Interviewer: What surface does this 70-residue minibinder cover on its target, bacterial glycine cleavage system protein H?

Designer: A patch of strands and loops, with small polar and nonpolar side chains bordered by lysines and an arginine. All structures and outcomes here are computed predictions, not measurements.

Interviewer: The target sequence is: MITAHCSLTTVIYYACDIPEDLTYDIERDVWIRFDGEIATLGMTDVAQTRCGKIAAISFRDVGKKIAQGKALATVESAKWVGPFPAPFSCEIVETNEKGFAENILLANKDPYGVGWLVRVRPTNLEAESSHLVTGEAAAERYKERIKELKINCLRCID

The starting binder is: MLARAKRIIRRAFRRAGITDPEIFAEGMEFADAYADPDDEDERFQEWALRRLRAFLRYLRRKLRRKLAAQ

Each mutant is compared with the parent, the best design so far. Binder Y58, in helix 3, rests against target W80. By your best estimate, does Y58->L strengthen, weaken or preserve binding?

Designer: Preserves it, by this estimate, and the parent stays. Leucine only grazes target A78, so the aromatic contact seems dispensable.

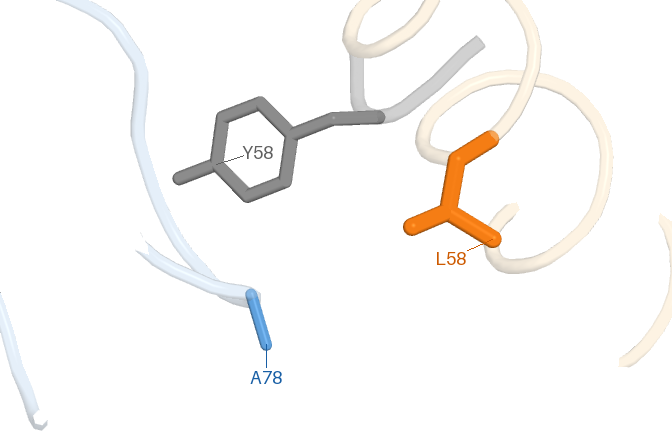
Y58->L beside target A78, with the old side chain gray, the new one orange and target residues blue. Throughout, dashed lines are the polar contacts of just the one model drawn; some don't hold up in repeat predictions, and the text doesn't count them.

Interviewer: The backbone of binder A35 hydrogen-bonds to target K70, and binder F55 brushes target V81. Does A35->S + F55->D improve the fit?

Designer: No, predicted binding worsens, and no reliable pose emerges. Aspartate may be unwelcome beside valine, but either replacement could be responsible.

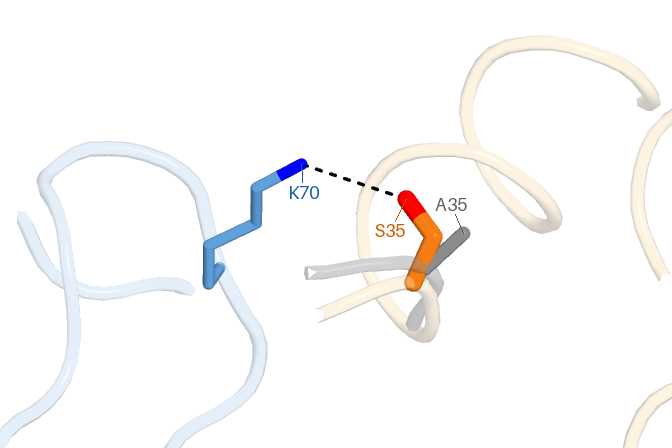
A35->S beside target K70.

Interviewer: In helix 3, F44 lies against target R60 and A71, and binder W47 against target S58 and T74. Would F44->T + W47->Q be worth keeping?

Designer: No, modelled binding declines. The new contacts are uncertain, but losing both aromatics plausibly removes too much packing.

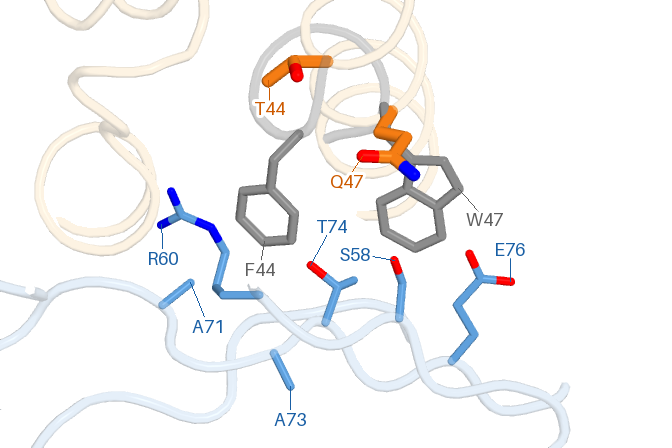
F44->T + W47->Q among target S58, R60, A71 and T74.

Interviewer: Binder loop residue D36 leans on target K70. Is D36->W worth synthesizing for tighter binding?

Designer: No, it is predicted to bind worse. Its placement is unclear, though a bulky neutral ring may suit the lysine less than a small acid does.

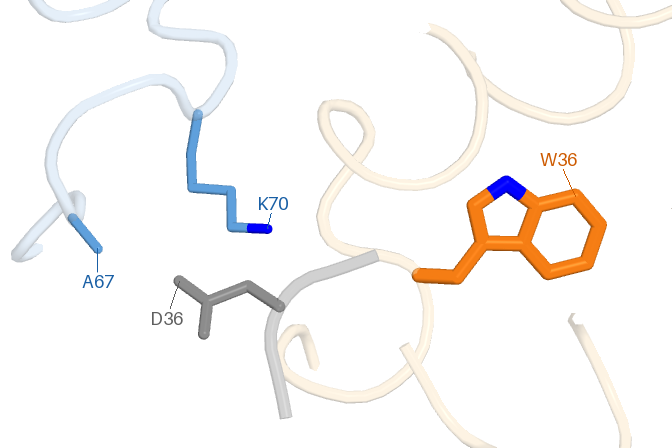
D36->W near target A67 and K70.

Interviewer: A33, in helix 2, shares a backbone hydrogen bond with target A71 and touches target P83. Does A33->I + F44->V, which also removes the ring beside target R60, gain or lose affinity?

Designer: It loses predicted affinity and has no dependable pose. Crowding at 33 or lost packing at 44 could explain that.

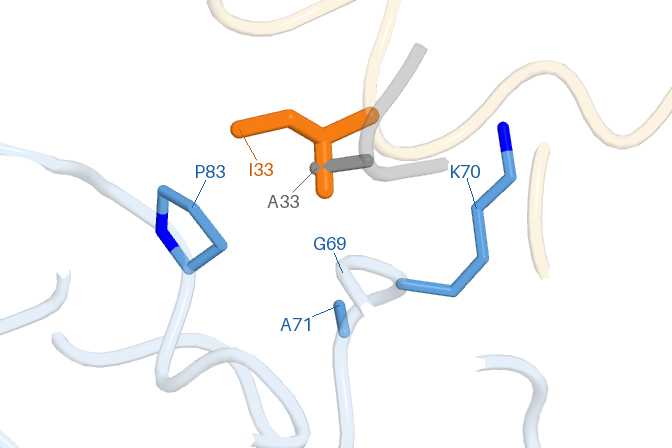
A33->I beside target K70, A71 and P83.

Interviewer: Changing only that alanine beside target A71, is binding better after A33->L, or not?

Designer: Not better; the prediction is worse. I can only infer that leucine is too large to let the two backbones meet.

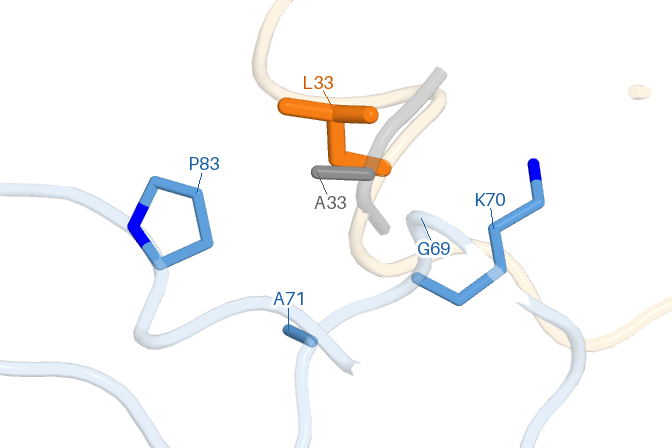
A33->L beside target K70, A71 and P83.

Interviewer: Binder D32 hydrogen-bonds through its backbone to target K70, while binder D39 forms salt bridges with target R60 and K64. What is your estimate for D32->E + D39->V?

Designer: Weaker binding, by this estimate, with the pose unresolved. Glutamate keeps its position's charge and valine does not, so I suspect the lost bridges.

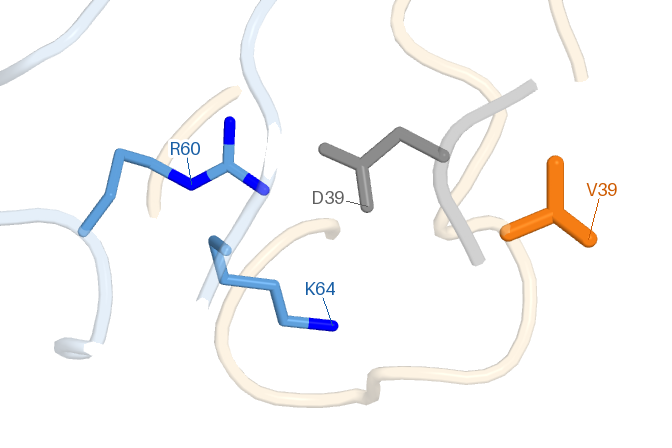
D39->V beside target R60 and K64.

Interviewer: Does A33->M + D39->Y improve complementarity where the parent meets target A71 and that basic pair?

Designer: No, computed binding worsens. Methionine may crowd the backbone contact and tyrosine cannot form salt bridges, but no trustworthy structure settles the cause.

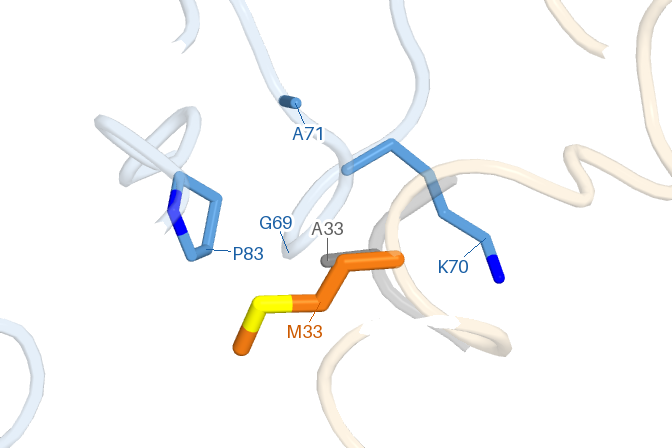
A33->M near target K70, A71 and P83.

Interviewer: Binder R51, in helix 3, touches target V81 and forms a salt bridge with target E76. Would A33->I + R51->K, again enlarging the alanine by target P83, be worth adopting?

Designer: No, expected binding declines, and the contacts are uncertain. Lysine retains the charge, so isoleucine is my likelier suspect.

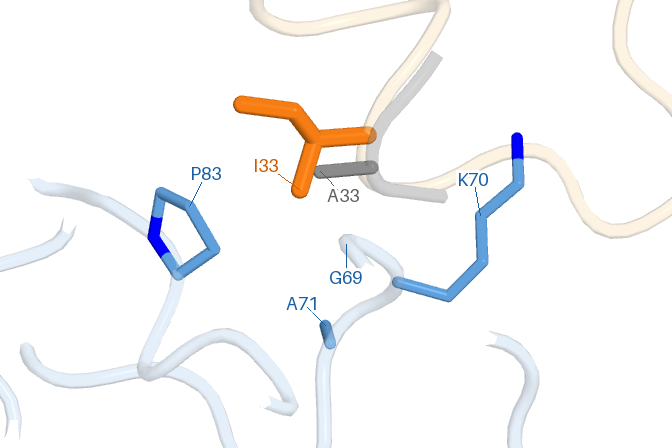
A33->I near target G69, K70, A71 and P83.

Interviewer: A33->G removes the methyl group beside target P83. Is binding better, or not?

Designer: It is predicted to be worse, with no settled pose. Glycine offers less packing and tends to loosen helices. Taken with leucine, this suggests a narrow size preference.

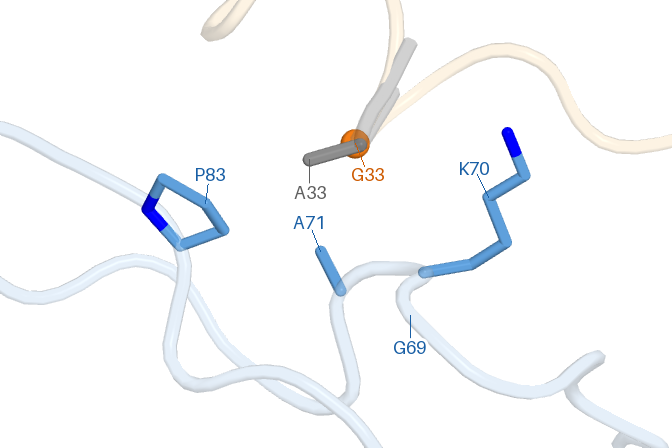
A33->G beside target K70, A71 and P83.

Interviewer: Binder F44 meets target R60 and A71, and binder F55 skims target V81. Does F44->V + F55->K gain or lose affinity?

Designer: It loses modelled affinity. Placement is unreliable, but valine is a poor helix former, and lysine brings charge to a nonpolar spot. Either might matter.

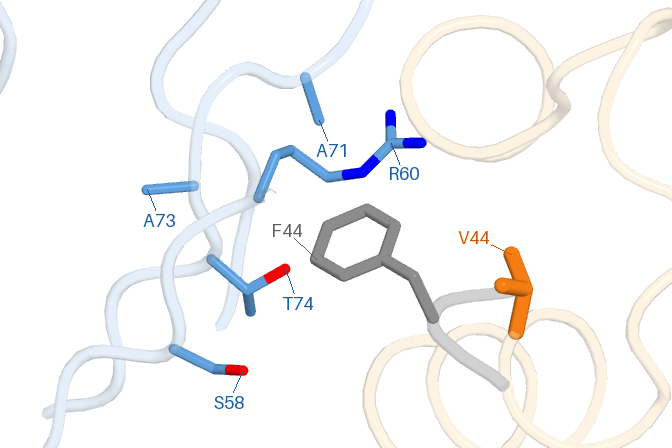
F44->V among target S58, R60, A71 and T74.

Interviewer: Binder D39 pairs with target R60 and K64, and binder Y58 contacts target W80. Is binding better after D39->N + Y58->Q?

Designer: No, the prediction is worse, with no clear pose. Since position 58 tolerates leucine, I suspect the missing charge at 39, though glutamine could contribute.

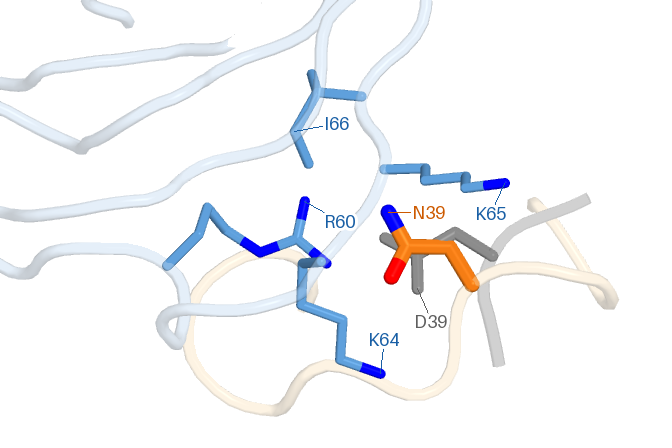
D39->N near target R60, K64, K65 and I66.

Interviewer: R51->Q replaces the arginine contacting target E76 and V81. Does it strengthen, weaken or preserve binding?

Designer: Strengthens it greatly, by this estimate, and this mutant becomes the parent. Q51 nestles against target T74 and hydrogen-bonds to it. Binder W47 leaves that threonine, hydrogen-bonds to target S58 and settles against target F59 and R60. A shorter, neutral amide apparently suits this hydroxyl-bearing strand surface and lets the tryptophan seat better, outweighing the lost salt bridge.

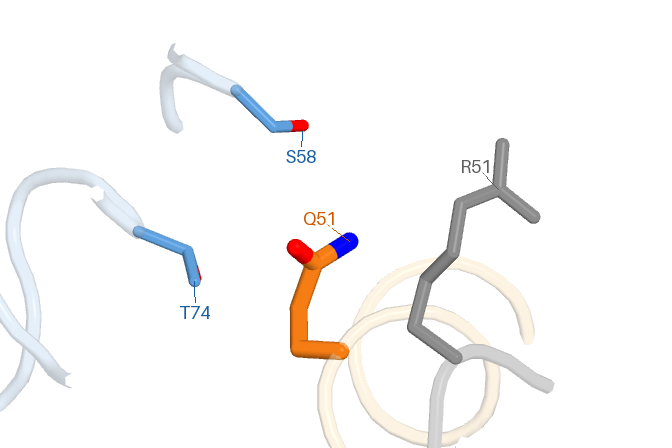
R51->Q beside target S58 and T74.

Interviewer: With binder A33 against target A71 and binder Q51 against target T74, does A33->D + Q51->T improve complementarity?

Designer: No, predicted binding is far worse, without a credible pose. Aspartate may bury a charge in tight quarters, and threonine may fall short of glutamine's partner.

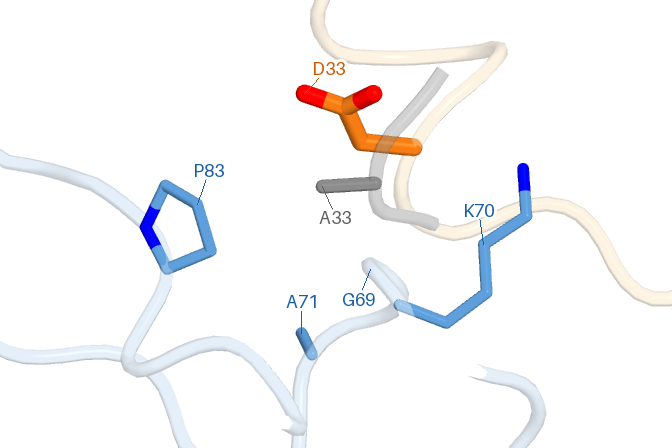
A33->D beside target K70, A71 and P83.

Interviewer: In this parent, A35 only brushes target K70. Would A35->Q be worth keeping?

Designer: Not especially; computed binding barely changes, so the parent stays. Glutamine also just brushes the lysine, suggesting its extra length goes unused. Elsewhere, binder R43 gains a salt bridge to target D61, while binder W47 loses packing against target S58.

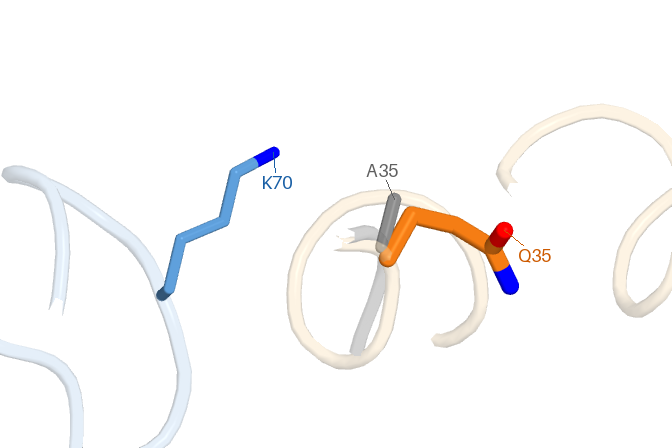
A35->Q beside target K70.

Interviewer: Binder D36 now grazes target R60 and K65, and binder F44 rests on that arginine. Is D36->G + F44->S worth synthesizing?

Designer: Yes, likely: predicted binding improves, making this the parent. G36 has no lasting target contact, while S44 hydrogen-bonds to target K64. Binder E40 and R43 gain salt bridges to target R60 and D61 respectively, and binder W47 reaches target A73.

A flexible loop and a small polar residue may let these charges approach, but neither replacement earns the credit alone. The mutants with threonine or valine at 44 have other accompanying replacements and another parent, so they don't establish a need for phenylalanine.

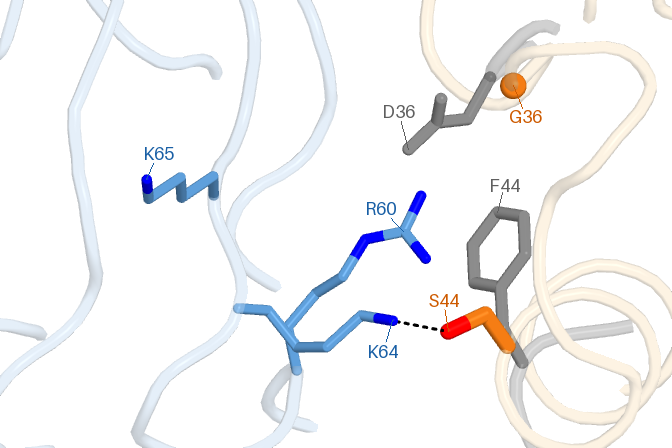
D36->G + F44->S near target R60, K64 and K65.

Interviewer: Y34, in helix 2, contacts target A71 and P83 and hydrogen-bonds to target T74. A48, in helix 3, has no consistent partner. Does Y34->V + A48->V gain or lose affinity?

Designer: It gains predicted affinity, and both replacements carry forward. V34 lightly touches target R60, A71 and T74, and V48 just reaches that arginine. Binder F30 gains packing against target T74 and V81, and binder D38 a backbone hydrogen bond to target K64. Salt bridges from binder E40 to target R60 and binder D41 to target K64 disappear.

The valines' own contacts hardly explain the gain; the pair may help their neighbours settle.

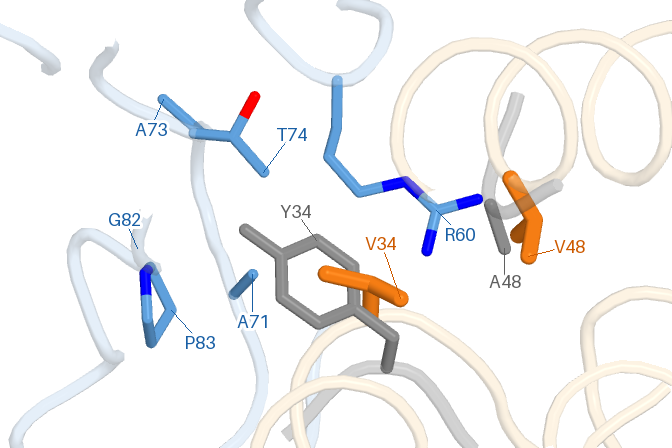
Y34->V + A48->V among target R60, A71, T74 and P83.

Interviewer: Which design ranks highest overall?

Designer: The one carrying Y34->V + D36->G + F44->S + A48->V + R51->Q. It is predicted to bind far better than the start, with a confidently modelled interface.

Its sequence is: MLARAKRIIRRAFRRAGITDPEIFAEGMEFADAVAGPDDEDERSQEWVLRQLRAFLRYLRRKLRRKLAAQ

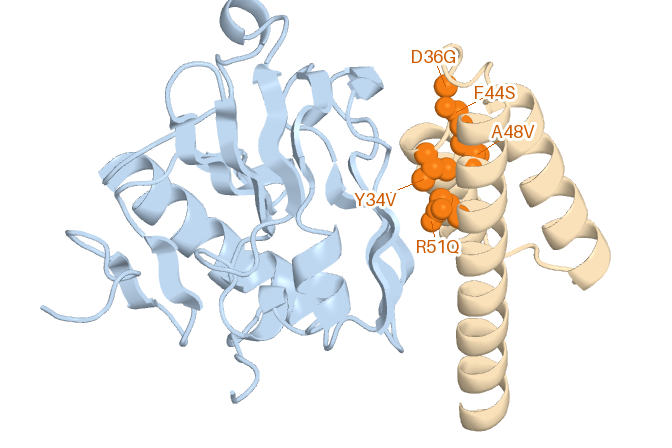
The whole final complex, target pale blue and binder pale orange, with side chains that differ from the start as orange spheres.

Interviewer: What does this target want from a binder?

Designer: The predictions favor alanine at binder position 33, where the backbone pairs with target A71, and glutamine at 51, which in the final design hydrogen-bonds to target S58 and T74. Binder aromatics F30 and W47 cover the strands, while F55 and Y58 lie by target V81, with leucine tolerated at 58 in the starting design.

They also favor acids facing the target's basic residues: binder D32 by target K70, and binder D39 by target R60 and K64. Glycine at 36 with serine at 44, and valines at 34 and 48, are supported only as pairs.

The predictions argue against enlarging or shrinking A33, and against tryptophan at 36. Less certainly, because those mutants carry other replacements, they discourage neutralizing D39, replacing W47 or putting a charge at 55.